The target is a Zn-dependent protease with an MMP-like domain.

Target sequence: MPVRMSDDDFDGLVSDALDTIPAELTDAIDNVVILVEAHNPEAPDILGLYHGVALTSRDHDYGGFLPDTITIYREPILAMCHSREQVVHEVAVTVIHEIAHHFGIDDAWLHANGWG

Starting antibody Fv, numbered sequentially along each chain: VH: EVQLVESGGGLVQPGGSLRLSCAASGFKKFESGMNWVRQAPGKGLEWVGEIRINTYSDTTHYAESVKGRFTISRDDSKNSLYLQMNSLKTEDTAVYYCARTLIIILSDGSERLIMNPWGQGTTVTVSS VL: DIVMTQTPLSLSVTPGQPASISCKSSQSLLDSNGHTRFNWVLQKPGQSPQRLIYRVSRRASGVPDRFSGSGSGTDFTLKISRVEAEDVGVYYCMQQLTLITFGQGTKLEIK

A model of the two together, with the target as the first chain:
């Protein structure tokens, strides 16, 4: 049976999950914005999405700079989890996999280290 | 795990200055705020100020009791947060805690603010 | 500044009995998106403060079911259905609508 919880409970579990992510896996990111949404309308089954704009210059005179974001999709995550503990784990895995995909970290390495 | 460790407390005379440090692992990886909260001997918690850390610039806010005397800053190269305290008064005597506020943005643009963890505290005594 | 007023400031409870702590804010803590920016924090003897209840009624991880929070607008309540020895400490209400302010604290003791 899929777990049920309030939106507020889910957001608290997101916080717990982010605190479990090993520092070495997050060395590539800086001040990433965390978003929580119900689902992605264009891909309702995806669990998360890393969105970043490539920086083409180190020069500070460039305007129109946007931060990287990781969106966590609540509905598909809850649909596949059966406990609060599973939600914490799945959110952490989702964030790690989105970082890995964006920065080209090997999926096999993630699986071998318990993040598959 | 995120851990916060304060340091730099000590004995200082009224009118003096002191700089506190908060060493934090990972506080800049996800958008967050950092707070200083103090507790005078035998008294309750009093919020001192915050710094919100973002990609473009930091913003700071202070309680009225310390505005103009205290300054919060950070050093990314050292993963450290600082509280510079000037023109110290005896009523500034307290244990000073740093505490993180994790910021989660909801789809309606509102913020979810999650205040944890707290550090162990560092003691400041302002006495002649 | 938003003032947070707690009552009582001290509470002495026989183990197994209920406890109730009230907190009133000087203005509504409901934000423009319908979220109430109110929390409870616990400081056990000799320890740093720790999160207890967030957004009025949500228990932080590891907080037992005997703790419950309720309220709306300006009036909030923390209840402990059966007080245990480990519950001793000082309980603070906290607002996060405009910056941060704490209540005065309520010291819970065992008789």
């Amino acid at each position: 049976m899929p777990v049920r919880m309030s939106d507020d409970d889910f957001d608290g579990l997101v916080s717990d999950a982010l605190d479990t992510i090993p520092a070495e896996l997050t060395d590539a990111i800086d001040n990433v914005v965390i978003l929580v949404e119900a689902h992605n309308p264009e891909a309702p089954d995806i669990l998360g999405l890393y969105h970043g704009v490539a920086l083409t210059s180190r020069d500070h005179d460039y305007g129109g700079f946007l931060p990287d974001t990781i969106t966590i999709y609540r509905e598909p995550i809850l649909a596949m989890c059966h406990s609060r503990e599973q939600v914490v784990h799945e959110v952490a895995v989702t964030v790690i996999h989105e970082i890995a995909h964006h920065f080209g970290i090997d999926d096999a390495w993630l699986h071998a280290n318990g993040w598959g | 795990e995120v851990q916060l460790v304060e340091s730099g407390g000590g004995l200082v005379q009224p009118g003096g200055s002191l700089r506190l440090s908060c060493a934090a692992s990972g506080f800049k990886k996800f958008e967050s705020g950092m707070n200083w909260v103090r507790q005078a001997p035998g008294k309750g918690l009093e919020w001192v100020g915050e710094i919100r850390i973002n990609t473009y610039s930091d913003t700071t806010h202070y309680a009225e009791s310390v505005k103009g005397r205290f300054t919060i800053s950070r050093d990314d190269s050292k993963n450290s947060l600082y509280l510079q305290m000037n023109s110290l008064k005896t009523e500034d005597t307290a244990v000073y805690y740093c505490a993180r506020t994790l910021i989660i943005i909801l789809s309606d643009g509102s913020e979810r603010l999650i205040m944890n963890p707290w550090g162990q505290g560092t003691t400041v005594t302002v006495s002649s | 500044d938003i003032v947070m007023t707690q009552t009582p400031l001290s509470l002495s409870v026989t183990p197994g009995q209920p406890a109730s702590i009230s907190c009133k804010s000087s203005q509504s803590l409901l934000d423009s998106n319908g979220h109430t920016r109110f929390n409870w924090v616990l400081q056990k003897p000799g320890q740093s403060p720790q999160r207890l209840i967030y957004r009025v009624s949500r228990r932080a991880s590891g907080v037992p079911d005997r703790f419950s929070g309720s309220g709306s607008g300006t009036d909030f309540t923390l209840k402990i259905s059966r007080v245990e020895a480990e519950d001793v400490g000082v309980y603070y209400c906290m607002q996060q609508l405009t910056l941060i302010t704490f209540g005065q604290g309520t010291k819970l003791e065992i008789k």

All structures and effects on binding described here come from computational prediction, not from laboratory measurement.

If the binder is given heavy R112I, it will likely bind the target worse. This substitution in CDR-H3 replaces a long, positively charged side chain with a branched hydrocarbon. Neither version can be placed reliably on the target, so there are no contacts to explain the result. The starting design remains the parent sequence.

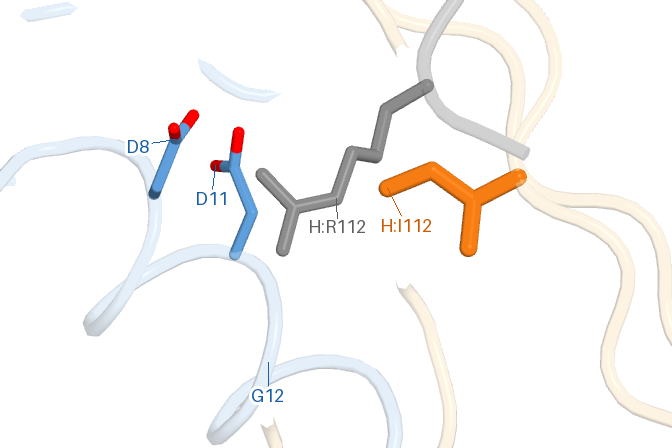
Heavy R112I is shown with target D8, D11 and G12, with the old side chain in gray, the new one in orange and target residues in blue. Dashes in these pictures mark polar contacts in a single prediction; the text counts only contacts that most of the models share.

The prediction for heavy S107E is that it greatly strengthens binding. With serine at this CDR-H3 position the model finds no dependable placement for the antibody, whereas with glutamate it does, and the new side chain lies against target E37. That brings like charges together, which is normally unfavorable, so the contact does not explain the gain. This candidate becomes the parent sequence.

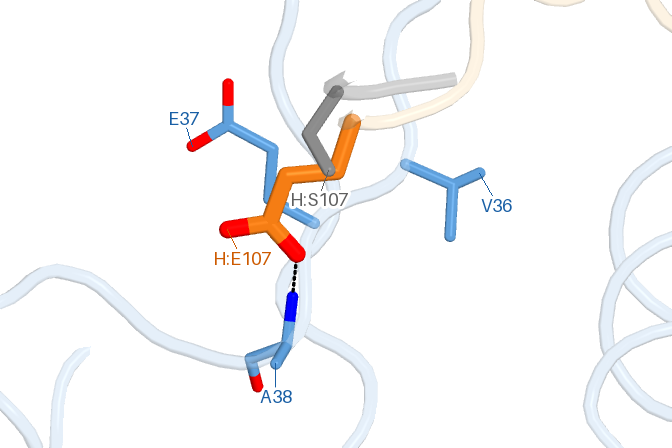
Heavy S107E is shown with target V36, E37 and A38.

Heavy M34I with heavy I105Y: a better binder, by prediction. Heavy position 34, in CDR-H1, has no consistent contact with the target before or after. In CDR-H3, heavy I105 rests against target V33 and L35 while its backbone hydrogen-bonds to those of target I34 and V36. Tyrosine keeps this strand pairing and the contact with V33.

Elsewhere, heavy K28 leaves target D19 and I21 and forms a backbone hydrogen bond with target N31. The substitutions arrive together, so neither can take the credit alone, and both enter the parent sequence.

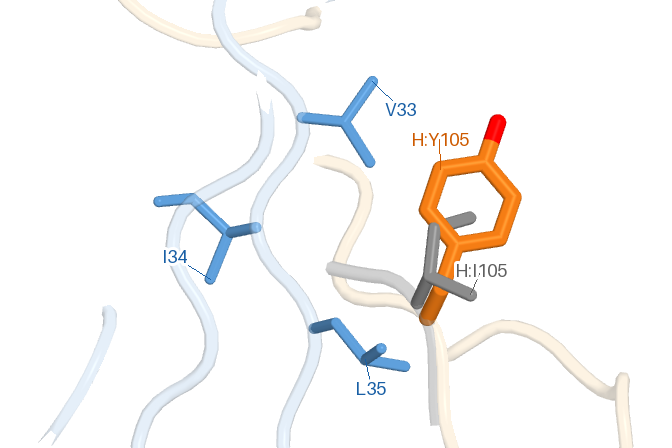
Heavy I105Y is shown with target V33, I34 and L35.

Once heavy F30I is introduced, binding is expected to fall sharply relative to the parent sequence. The CDR-H1 phenylalanine sits in a hydrophobic cluster formed by target L18, I29, V32, I34 and V95. Isoleucine still meets most of these but no longer reaches V95. Next to it, heavy K28 loses its backbone bond to target N31, and heavy K29 loses a salt bridge to target D27.

Hydrophobic character alone seems insufficient here. The large, flat ring probably fills the site and steadies the surrounding loop in a way that a smaller, branched side chain cannot. Heavy F30 stays.

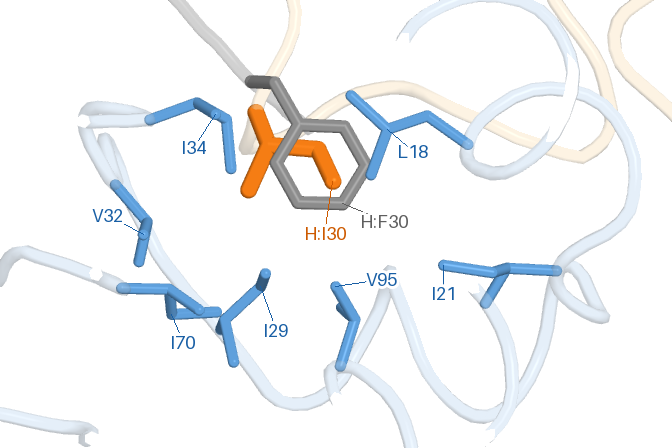
Heavy F30I is shown with target L18, I21, I29, V32, I34, I70 and V95.

For this binder, heavy E31N with heavy I53R is predicted to be roughly neutral for binding. In CDR-H1, the new asparagine preserves the backbone bond to target V32 and adds a hydrogen bond to target N31 and contact with target V33. In CDR-H2, heavy I53 uses its backbone to bond with target N31, whereas arginine simply leans against that residue. Light R55 also gains contact with target D8.

Added contacts need not bring a net gain, perhaps because polar groups must give up their bonds to water to make them. Neither substitution is kept.

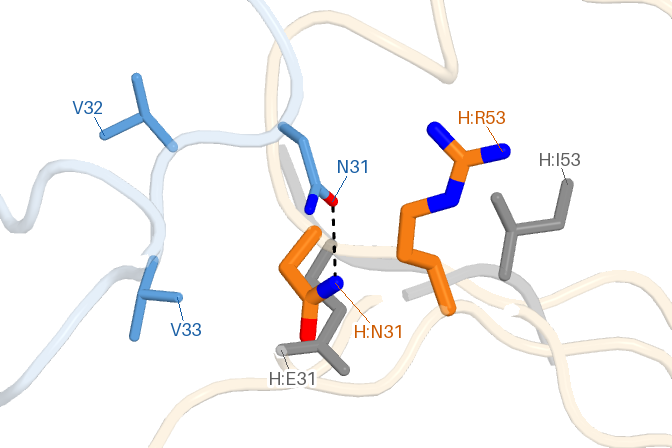
Heavy E31N and heavy I53R are shown with target N31, V32 and V33.

The next candidate carries heavy I114H; its computed affinity is far above that of the parent sequence. Isoleucine at this CDR-H3 position touches only target S15. Histidine keeps that contact and also lies against target D11, to which it hydrogen-bonds. Around it, light R55 moves its salt bridge from target D8 to D11 and bonds to the backbone of D8, while heavy R112 loses its close fit against D8.

A ring that can hydrogen-bond plausibly suits this acidic helix better than a hydrocarbon does, and the rearranged arginine contacts may contribute. Heavy H114 joins the parent sequence.

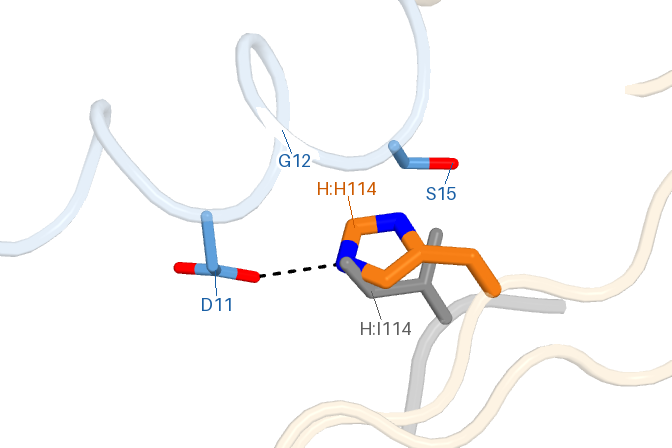
Heavy I114H is shown with target D11, G12 and S15.

Given light Y54H, the antibody is expected to bind the target less well. This framework tyrosine covers target G12, where the lack of a side chain lets a ring approach the helix closely. The smaller histidine only grazes it. Heavy H114 also loses its hydrogen bond to target D11, and heavy I104 loses contact with the same residue.

New salt bridges, from light R51 to target D16 and from light R55 to target D8, apparently do not compensate. The tyrosine may help seat both chains against the helix, and it is retained.

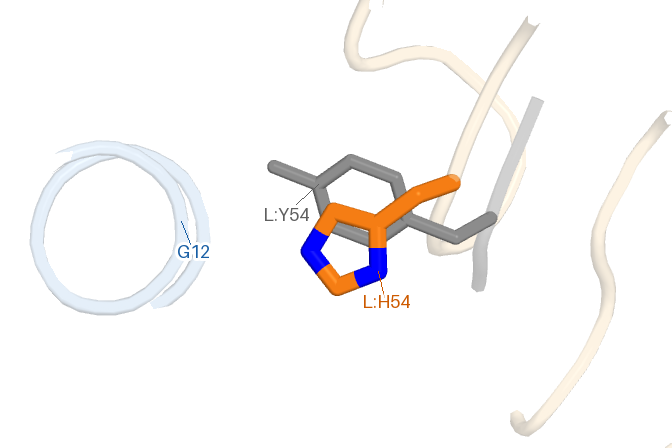
Light Y54H is shown with target G12.

The expectation for heavy K28I with heavy Y56H is that they leave binding about unchanged. In CDR-H1, isoleucine gives up the lysine's salt bridge to target D30 and its backbone bond to target N31, which it now merely brushes. In CDR-H2, heavy Y56 touches target F65 and P67 and hydrogen-bonds to the F65 backbone. Histidine keeps the interactions with F65, loses P67 and adds a bond to the backbone of target G64.

Heavy V2 gains contact with target D19, and heavy F30 with target T26 and V32. Gains and losses may cancel, or each may be small. The parent sequence stays as it is.

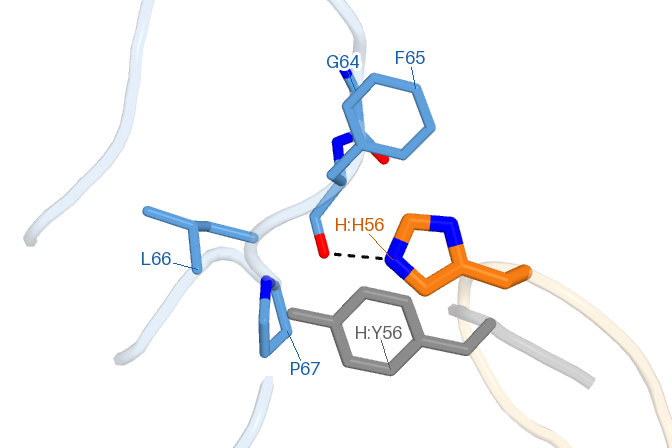
Heavy Y56H is shown with target G64, F65, L66 and P67.

Heavy F30H with heavy Y56F: a much weaker binder in the model. Where heavy F30 nestles among target L18, I29, I34 and V95, histidine makes only glancing contact with target V32. Heavy K28 loses its links to target D30 and N31, and heavy F27 replaces heavy K29 against target T26. At heavy position 56, phenylalanine still touches target F65 but loses the hydrogen bond and the contact with P67.

This pair alone cannot assign the blame. Together with heavy F30I, however, it casts suspicion on position 30, where a polar ring would be a poor match for the hydrophobic cluster. The candidate is set aside.

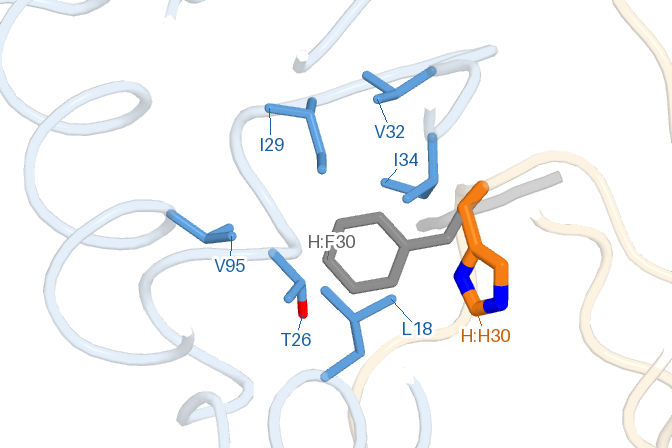
Heavy F30H is shown with target L18, T26, I29, V32, I34 and V95.

With heavy T55Q in place, binding is expected to stay about level with the parent sequence. The CDR-H2 threonine only skims target N31, F65 and P67. The longer glutamine rests against target P67 and D68 and hydrogen-bonds to the backbones of target D30 and D68. Heavy E31 gains contact with target V33, while heavy K28 loses its salt bridge to target D30. The cost of ordering a flexible side chain may offset the new bonds, and the substitution is not carried forward.

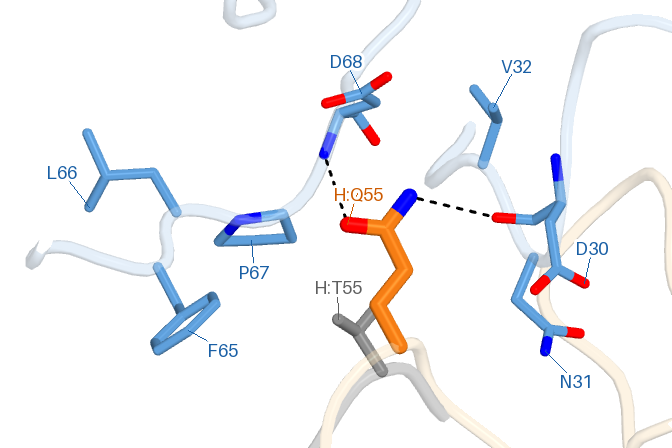
Heavy T55Q is shown with target D30, N31, F65, P67 and D68.

For this binder, heavy Y56F alone is computed to make little difference to binding. Removing the hydroxyl removes the hydrogen bond to the backbone of target F65, but the ring still lies against F65 and P67 and now meets target L66. Heavy E1 also gains a backbone bond with target I21.

The hydroxyl therefore looks dispensable, which points to heavy F30H as the main cause of the large predicted loss when the two were combined. The parent sequence keeps its tyrosine.

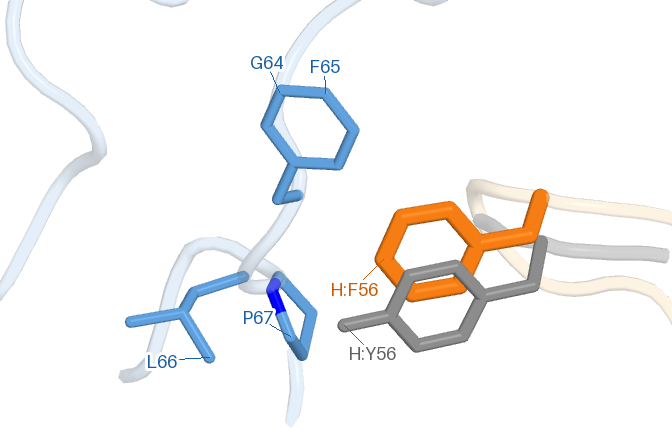
Heavy Y56F is shown with target G64, F65, L66 and P67.

The next candidate carries heavy K28G; its predicted affinity roughly matches that of the parent sequence. Glycine has no side chain to form the salt bridge with target D30, but the backbone bond to target N31 survives, and heavy F30 gains contact with target T26. The salt bridge seems to contribute little, as is common when water competes for charged groups. Glycine is not adopted.

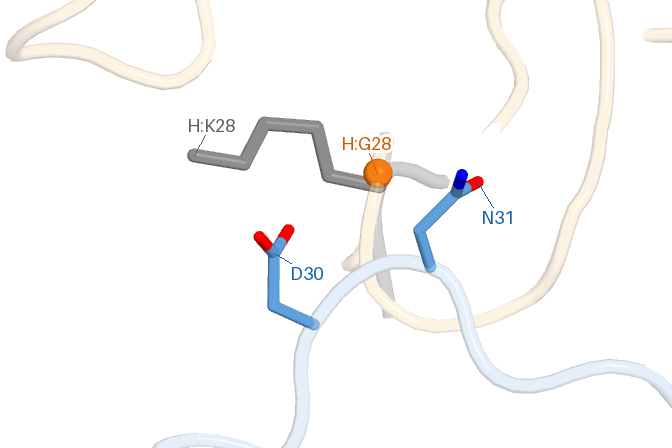
Heavy K28G is shown with target D30 and N31.

If the binder receives heavy T55V, it is predicted to bind much as before. Valine has nearly the shape of threonine, with a methyl in place of the hydroxyl, and it turns faint contacts with target F65 and P67 into firmer ones. The added hydrophobic contact is presumably too small to matter, and the parent sequence is unchanged.

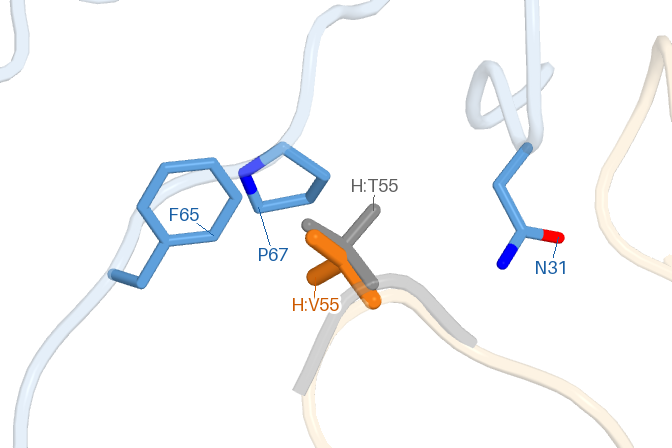
Heavy T55V is shown with target N31, F65 and P67.

The model suggests that heavy T55M leaves binding essentially unchanged. Methionine extends beyond the threonine's light contacts to rest against target Y62 and P67. Since threonine, glutamine, valine and methionine all fare alike, this position probably lies at a permissive edge of the interface. Heavy T55 stays.

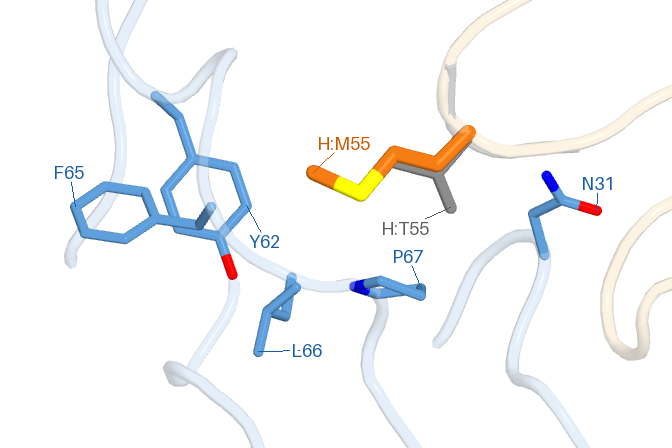
Heavy T55M is shown with target N31, Y62, F65, L66 and P67.

Heavy K28R: no appreciable change in predicted binding. Arginine keeps the positive charge but changes partners, trading the lysine's bonds with target D30 and N31 for hydrogen bonds to the backbones of target D19 and I21. Along with the glycine and isoleucine candidates, this suggests that no particular side chain is required here. The parent sequence retains lysine.

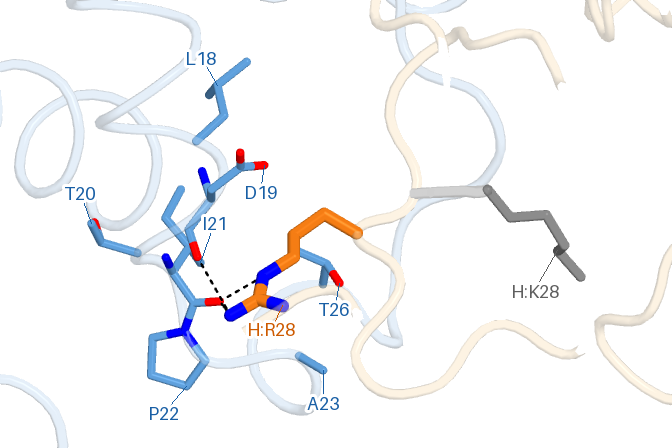
Heavy K28R is shown with target L18, D19, T20, I21, P22, A23 and T26, with the old binder laid onto the new pose.

The best design overall is the candidate that added heavy I114H to heavy S107E, M34I and I105Y. It is predicted to bind far better than the starting antibody, and its interface is modelled with confidence.

Final sequence: VH: EVQLVESGGGLVQPGGSLRLSCAASGFKKFESGINWVRQAPGKGLEWVGEIRINTYSDTTHYAESVKGRFTISRDDSKNSLYLQMNSLKTEDTAVYYCARTLIIYLEDGSERLHMNPWGQGTTVTVSS VL: DIVMTQTPLSLSVTPGQPASISCKSSQSLLDSNGHTRFNWVLQKPGQSPQRLIYRVSRRASGVPDRFSGSGSGTDFTLKISRVEAEDVGVYYCMQQLTLITFGQGTKLEIK

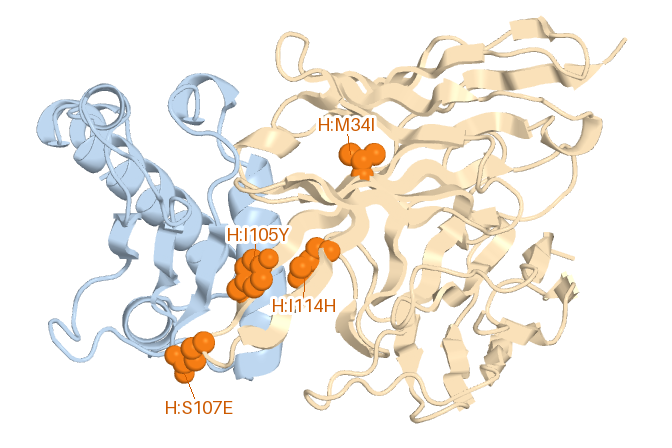
The whole final complex is shown with the target in pale blue, the binder in pale orange and the side chains that differ from the start as orange spheres.

Against this target, the predictions favor a large, nonpolar aromatic side chain at heavy position 30, set among target L18, I29, I34 and V95. They also favor backbone pairing on either side of that cluster's strand: heavy K28, K29 and E31 bond along target N31 and V32, while heavy Y105 and E107 bond along target I34 and V36. Glutamate at heavy 107 is strongly preferred to serine despite the nearby target E37. Its hydrogen bond to the backbone of target A38 in the final model may help, but the reason remains uncertain. Heavy Y105 and heavy I34 are supported only as a pair.

Along the target's acidic helix, the favored design offers hydrogen-bond donors and positive charges. Heavy H114 bonds to target D11, heavy R112 pairs with target D8 and D11, and heavy R100 with target D19. Light R55 and R58 add salt bridges to the patch formed by target D8, D9 and D11. Close-fitting side chains complete this surface, with heavy L102 and I104 around target S15 and light Y54 over target G12.

The predictions argue against a smaller or more polar residue at heavy 30, histidine at light 54, and isoleucine in place of heavy R112. Heavy positions 28, 55 and 56 tolerate a range of side chains, though only rings were tried at 56, and heavy 31 and 53 tolerate their joint substitution. Extra contacts at these positions bring no clear gain in predicted binding.